Target, a DUF4296 domain-containing protein from Bacteroidota (the sequence may cover just one domain): MLKQLISISLIVVLSTACSFKKQTAEISPDSVFTEDSMKLLLIDFYLTEASLRQLERSGKDVSLHSVHYYDLMLEKYNCDTSKITRSYQYWSRQPEKLQQLTNQALDSLIIMETILQDKK

Starting binder, a nanobody (VHH): QVQLVETGGGLVQPGGSLKLSCAASGSNLRVLGEGWYRQAPGKQRELVATMIFVGLGNSEDSVKGRFTISRDNAKNTVYLQMNSLKPEDTAVYYCNAIYTNNDVNDYWGQGTQVTVSS

In silico complex, binder last:
Amino acid sequence: MLKQLISISLIVVLSTACSFKKQTAEISPDSVFTEDSMKLLLIDFYLTEASLRQLERSGKDVSLHSVHYYDLMLEKYNCDTSKITRSYQYWSRQPEKLQQLTNQALDSLIIMETILQDKK
Amino acid sequence: QVQLVETGGGLVQPGGSLKLSCAASGSNLRVLGEGWYRQAPGKQRELVATMIFVGLGNSEDSVKGRFTISRDNAKNTVYLQMNSLKPEDTAVYYCNAIYTNNDVNDYWGQGTQVTVSS
């Protein structure tokens, strides 16, 4: 009686927990961008978005130019889209940190814009 | 408040195609990432494809070569083009998005049913 109840409970718990954990929890911190690198990536993304928006206003083909800009970004960080995707998935599980990084990236762009407007 | 609305699900035969849409309500959305997930009956929700920022799309290995994520930036709409559909692709498909306009929060759509059956 007790042996059968233990066996049934064990099977149900193991099958559910193992499947879910294995699918969603396998991102190693060594396989993603650090906080500092993620901030730099966000800065570059915002600059790329601004450039693509300017091309769109000029009537140019945004989709062709976006491929080029994102290829340059991958080359700069010596990475592929999989690393960016893993980094996004990893850091999106830490929303307070991600919020901090996005705010810092935006603040950096504001400072850069101010410096450029102050050219002598 | 952002709302995500999926459309384009339905019944299709094996080998067929569908294109899902996920429209985001709101203006001046600063997109960090968007994703398509699916959940088959009795299974866990799984990631299918990701769009990072507004141009870096990636499909997961189980659907690579058959499913493609894309985006219309003017409409704030993300798409999932599904080709060569198989019965194992039958699931409810959800879109998800993270924006950085205020707080970084997940937004989820209500889901759209995709059924692949002969």

The site lies on the target's helices. It offers nonpolar and aromatic side chains, including L41, L42, F45, Y46, I84, Y88 and L98, alongside polar and charged ones such as E49, Q89, R93 and Q99. Numbering runs sequentially along each chain and follows no antibody scheme.

At the start, target Y88 meets all three binder loops: L32 and G33 in CDR1, T50 and I52 in CDR2, and I98 in CDR3. Binder F53 rests against target L41 and F45, while binder R30 and T100 touch target Y46.

Each step alters the baseline, the best design so far, and is compared with it. All structures and outcomes here are predicted by a structural model, so they are plausible but untested by experiment.

## Step 1: I98->Y

In CDR3, I98->Y ranks lower than the starting design. The isoleucine lies against target Y88 and S92. Tyrosine is longer and more rigid, and may be hard to fit there. The variant cannot be placed reliably on the target, so its new contacts are unknown, and I98 stays.

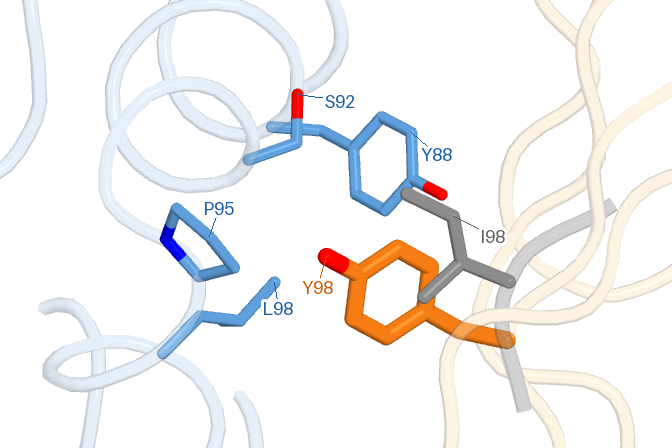
Binder I98->Y near target Y88, S92, P95 and L98, with the old side chain in gray, the new one in orange and target residues in blue. Each close-up shows one of several predicted models, with close polar atoms joined by dashes; a bond that most other predictions lack is treated as absent in the text.

## Step 2: V31->A and F53->S

With V31->A in CDR1 and F53->S in CDR2, predicted affinity decreases. Binder V31 only grazes target F45, whereas F53 packs against both L41 and F45. A small, polar serine cannot cover that nonpolar surface, making it the likelier cause. This step does not separate the changes, however, and the new pose is uncertain. Neither is kept.

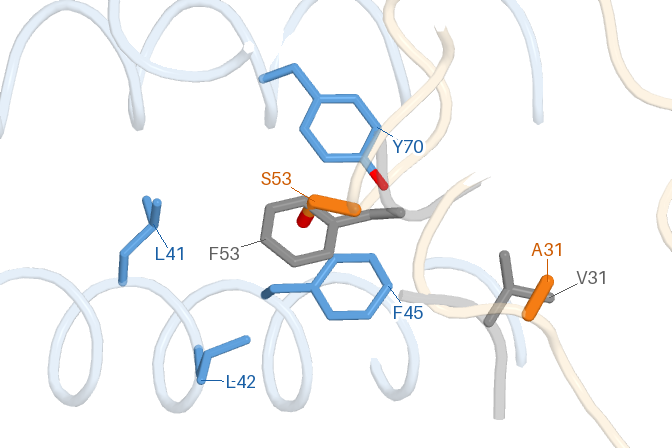
F53->S and V31->A, overlaid on the baseline pose, with target L41, L42, F45 and Y70.

## Step 3: G33->F

The CDR1 change G33->F is inferior by the score and is dropped. Binder G33 hydrogen-bonds through its backbone to target Y88. Having no side chain, glycine permits a close approach that a phenyl ring may obstruct, although there is no dependable pose to confirm this.

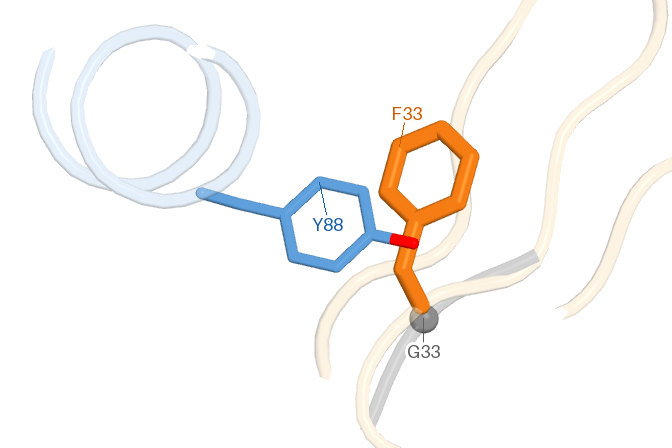
G33->F, overlaid on the baseline pose, beside target Y88.

## Step 4: G33->M

G33->M also ranks lower. Methionine is more flexible than phenylalanine, yet it too leaves the binder without a well-defined placement. The difficulty beside target Y88 therefore seems to be added bulk in general. The baseline keeps its glycine.

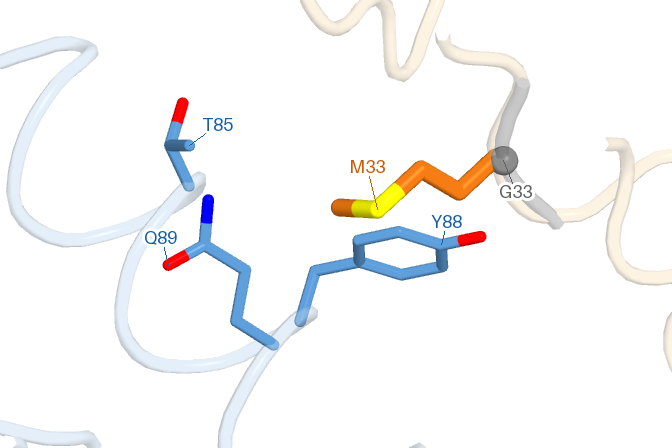
G33->M, overlaid on the baseline pose, with target T85, Y88 and Q89.

## Step 5: T100->F

Predicted affinity increases with T100->F in CDR3. Threonine hydrogen-bonds to target Y46 and touches T102; phenylalanine instead lies against target F45 and Y46. Burying a ring among aromatic neighbours plausibly repays the lost hydrogen bond.

The binder also shifts. Its L32 moves from target Y88 and L98 to L42, its T50 leaves target T85, and its framework residue Y37 gains a hydrogen bond to the backbone of target S92. Binder R30 comes near the like-charged target R53, a possible cost. F100 enters the baseline.

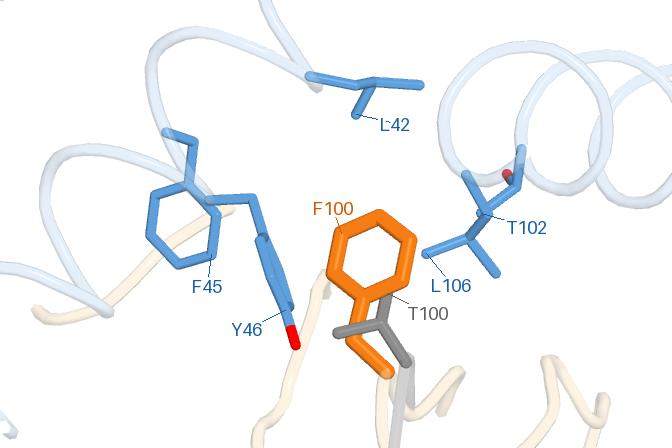
T100->F with target L42, F45, Y46, T102 and L106, the old binder overlaid on the new pose.

## Step 6: V104->I

V104->I, in CDR3, is inferior by the score. In the current baseline the valine sits against target T102 and L106. Isoleucine adds only a methylene group, so the fit here may already be snug, but the variant's pose is too uncertain to show a cause. V104 is retained.

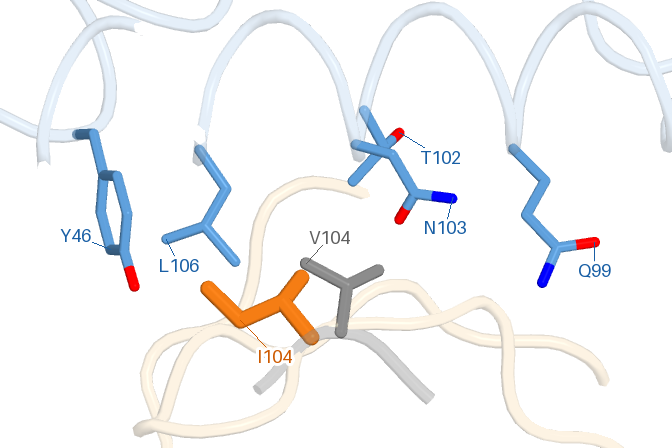
V104->I with target Y46, Q99, T102, N103 and L106.

## Step 7: R30->K

The CDR1 change R30->K ranks far lower. Binder R30 now forms a salt bridge with target E49 and lies against target R53. Lysine keeps the charge but lacks the flat guanidinium group, which can donate several hydrogen bonds and stack even on another arginine. No reliable pose emerges, but the result suggests that charge alone is insufficient here. R30 stays.

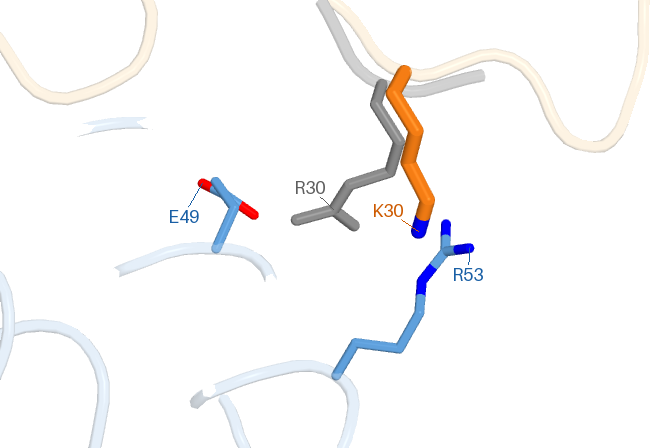
R30->K, overlaid on the baseline pose, with target E49 and R53.

## Step 8: L32->I and G33->A

When L32->I and G33->A are made together in CDR1, predicted affinity decreases sharply. Binder L32 contacts target L42, and G33 now just brushes target Y88. Isoleucine branches next to the backbone and alanine restricts backbone angles, so either could disturb the loop. The variant has no trustworthy placement, and the loss cannot be assigned to one change. Both are discarded.

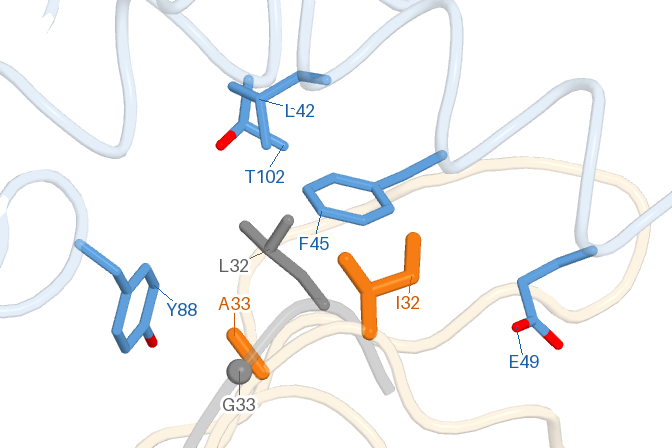
L32->I and G33->A with target L42, F45, E49, Y88 and T102.

## Step 9: L32->D and V54->Q

Pairing L32->D in CDR1 with V54->Q in CDR2 is far inferior by the score. Aspartate puts a charge where leucine meets the nonpolar target L42, and glutamine replaces a valine in light contact with target Y70. Burying an unpaired charge is costly and could explain the loss, but the pose is unresolved and the glutamine may contribute. The baseline is unchanged.

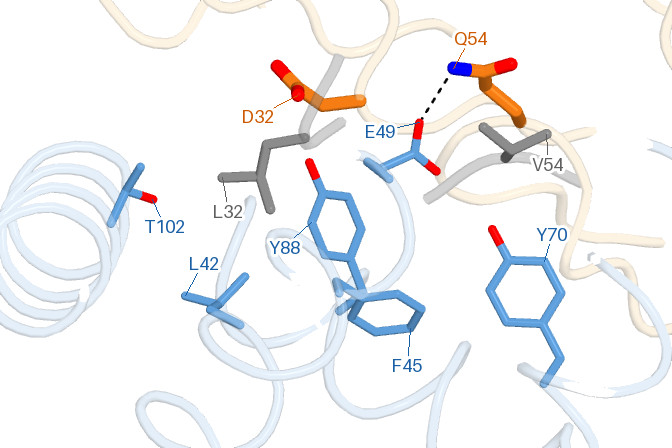
L32->D and V54->Q with target L42, F45, E49, Y70, Y88 and T102.

## Step 10: V31->A

On its own, V31->A leaves predicted affinity about the same. Valine's marginal touch on target F45 disappears, and alanine finds no lasting partner. Contacts elsewhere rearrange: binder F100, for example, trades target F45 for L109, and binder I98 gains target T102. V31 stays. The result points toward F53->S as the problem in step 2, though the baseline differs.

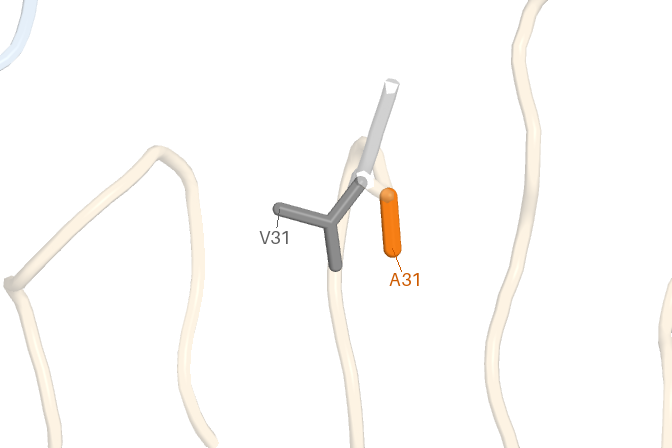
V31->A, with no target residue near enough to be drawn.

## Step 11: L32->F and N102->R

The combination of L32->F in CDR1 and N102->R in CDR3 ranks higher. Where leucine reaches only target L42, phenylalanine contacts M38, L41, L42, F45 and Y88, apparently filling a hydrophobic pocket. Binder N102 has no consistent partner, but R102 forms a salt bridge with target D107, touches target L106 and makes a backbone hydrogen bond to target Q99.

As the pose shifts, binder F100 gains target L42, and R30 exchanges its salt bridge for packing against target F45 and Y46. Binder Y37 loses its hydrogen bond. Both changes offer plausible gains, so neither can take sole credit, and both are carried forward.

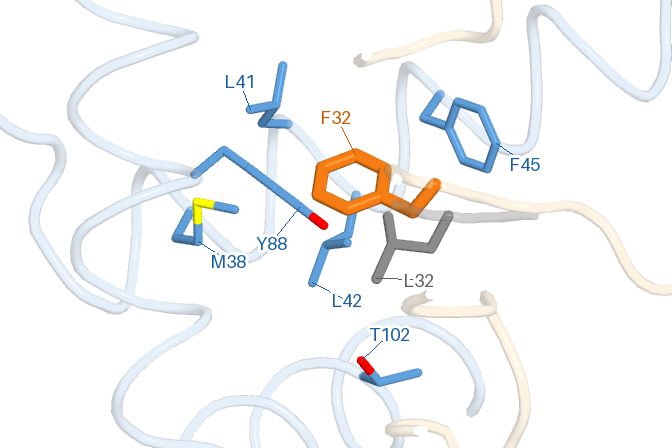
L32->F among target M38, L41, L42, F45, Y88 and T102.

## Step 12: V31->I and I52->T

Predicted affinity decreases greatly with V31->I in CDR1 and I52->T in CDR2. Binder V31 is at the fringe of target F45, while I52 lies across target I84, T85 and Y88. The smaller, more polar threonine probably covers that patch less well. With two changes and no credible pose, that remains an inference. Neither is adopted.

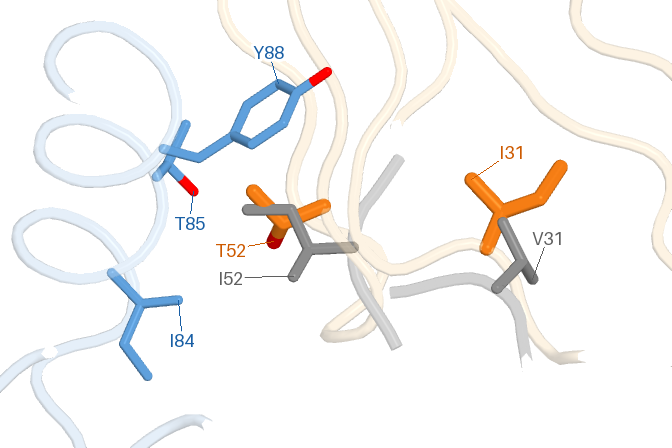
I52->T and V31->I with target I84, T85 and Y88.

## Step 13: D106->N

D106->N, in CDR3, is far superior by the score. Aspartate rests against target P95, whereas asparagine packs against target Q99 and hydrogen-bonds to it. The two side chains are nearly the same size, but the neutral amide is easier to remove from water and can donate a hydrogen bond, which may suit this uncharged patch.

The pose adjusts again. Binder R30 recovers its salt bridge with target E49, and Y37 regains the backbone of target S92 while settling against P95. Some packing is lost, including that of R30 on target Y46. The gain may reflect this whole rearrangement, and N106 joins the baseline.

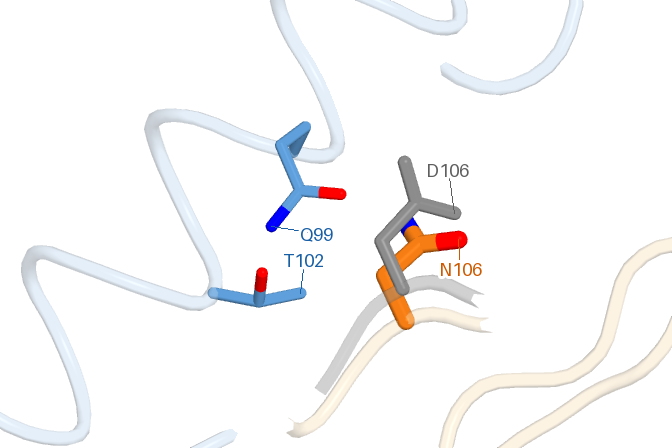
D106->N with target Q99 and T102, the old binder overlaid on the new pose.

## Step 14: G33->F

On the present baseline, G33->F ranks lower. Glycine scarcely contacts target Y88, and the new ring reaches target L42, F45 and Y88. Its binder neighbour F32, however, loses target M38, L41 and L42. The rings appear to compete for one pocket, showing how a residue can gain contacts at a greater cost next door. G33 remains.

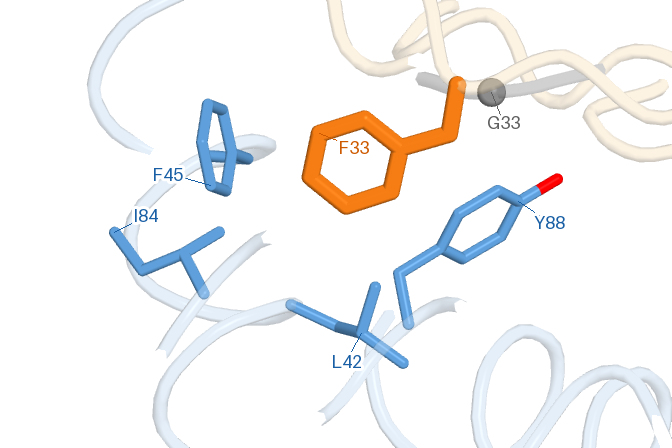
G33->F with target L42, F45, I84 and Y88.

## Step 15: I98->Y

Made in this new context, I98->Y is inferior by the score. Isoleucine now contacts target L98 and T102. Tyrosine spreads over target Y88, S92, P95 and L98 and hydrogen-bonds to the S92 backbone. The binder shifts, and despite some gains elsewhere, R30 loses its salt bridge and F32 loses target M38 and L41. Those losses probably outweigh the additions. I98 is kept.

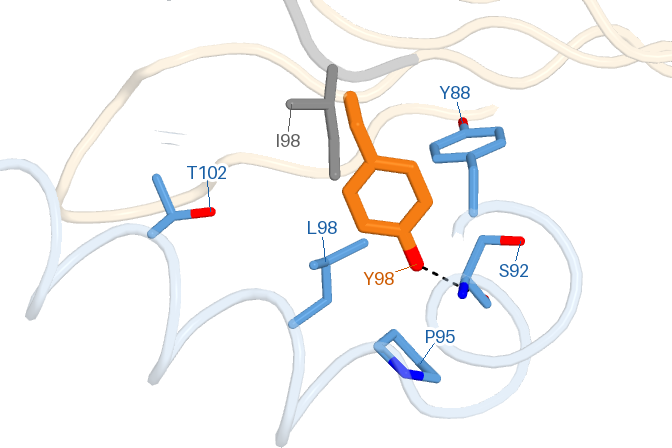
I98->Y with target Y88, S92, P95, L98 and T102.

## Step 16: L56->Y

In CDR2, L56->Y ranks about level with the baseline. Tyrosine turns a glancing contact with target T85 into fuller packing, while binder V54 loses target L74. The effects may cancel, or this position may matter little. The baseline retains L56.

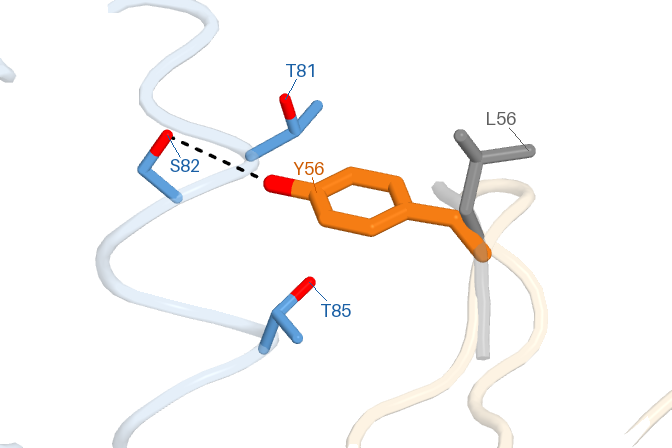
L56->Y with target T81, S82 and T85.

## Step 17: F53->I

With F53->I in CDR2, predicted affinity decreases. Phenylalanine spans target L41, F45, Y70 and M73, but isoleucine only skims Y70. Binder V54 picks up target F45 and loses L74, and binder F32 loses target M38 and L41. As the change preserves hydrophobicity, the ring's reach and flat shape seem to matter. F53 stays.

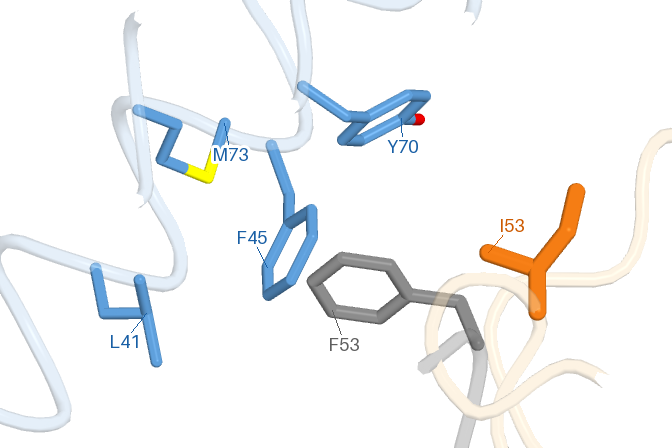
F53->I with target L41, F45, Y70 and M73.

## Step 18: G33->L

G33->L is inferior by the score and is set aside. In place of glycine's faint contact, leucine packs against target F45 and Y88 and makes a backbone hydrogen bond to Y88. As in step 14, binder F32 loses target M38, L41 and L42, supporting the idea that bulk at position 33 displaces it.

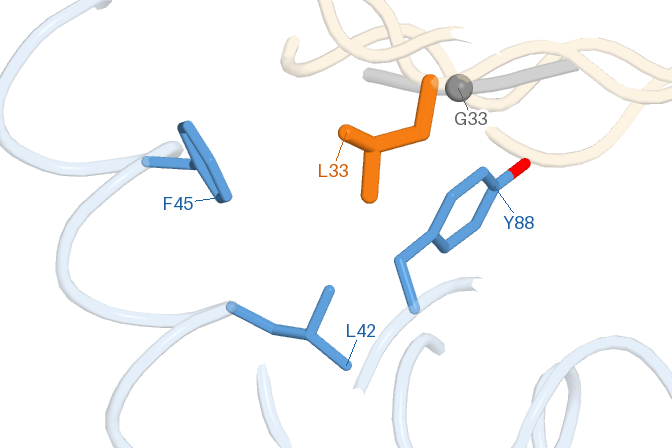
G33->L with target L42, F45 and Y88.

## Step 19: G35->K

The CDR1 change G35->K ranks far lower. Glycine lies just within reach of target Y88. Lysine forms a salt bridge with target E49, but with the binder in a different pose altogether. The long, charged side chain probably cannot fit the existing interface, and the new ion pair does not appear to compensate. G35 is retained.

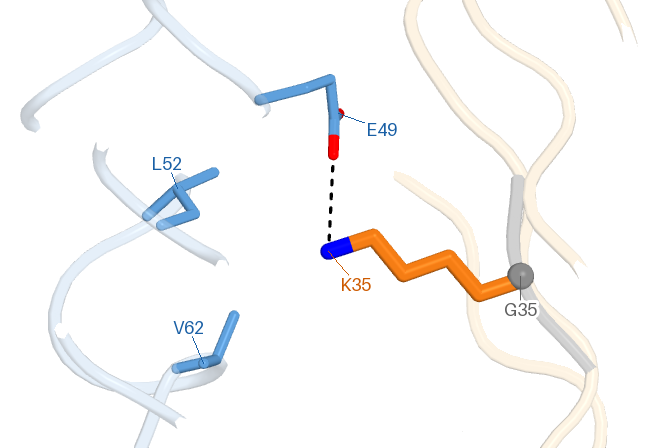
G35->K with target E49, L52 and V62, the old binder overlaid on the new pose.

## The resulting design

The best design carries L32->F, T100->F, N102->R and D106->N. It ranks far higher than the start, and its interface is predicted with confidence.

Final binder: QVQLVETGGGLVQPGGSLKLSCAASGSNLRVFGEGWYRQAPGKQRELVATMIFVGLGNSEDSVKGRFTISRDNAKNTVYLQMNSLKPEDTAVYYCNAIYFNRDVNNYWGQGTQVTVSS

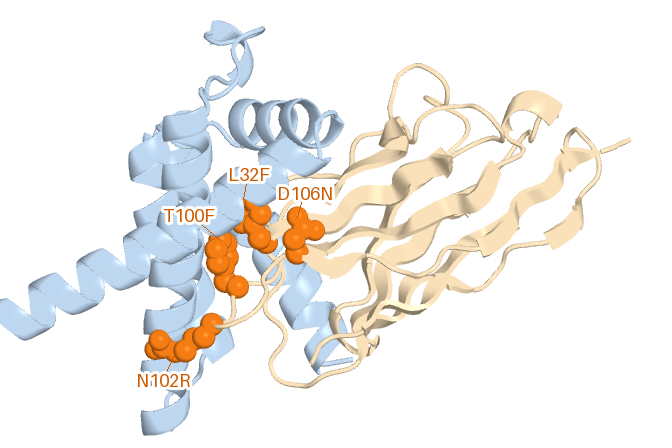
The whole final complex, with the target in pale blue, the binder in pale orange and side chains that differ from the start as orange spheres.

## What this target wants

The predictions favor aromatic rings at binder positions 32, 53 and 100, gathered around target F45. F32 extends to target M38, L41, L42 and Y88, F53 to L41, Y70 and M73, and F100 to L42 and Y46. Beside these rings they favor aliphatic side chains, with binder I52 against target I84, T85 and Y88, and binder I98 against target L98 and T102. The evidence for F32 and I52 comes only from paired changes.

Around this core, the preferred polar residues are arginine at binder position 30, facing target E49, and a neutral amide at 106, facing target Q99. Binder R102 finds an acidic partner, target E113 in the final model, though its own contribution is untested. Binder N58, S59 and E60 hydrogen-bond to target Q89, and Y37 to the backbone of target S92, but none of these is varied.

The predictions argue against bulk at binder position 33, lysine at 30 or 35, tyrosine at 98, isoleucine at 104 and smaller side chains at 53. Alanine at 31 and tyrosine at 56 make little difference. Above all, they disfavor new contacts that come at the price of pulling binder F32 away from target M38 and L41.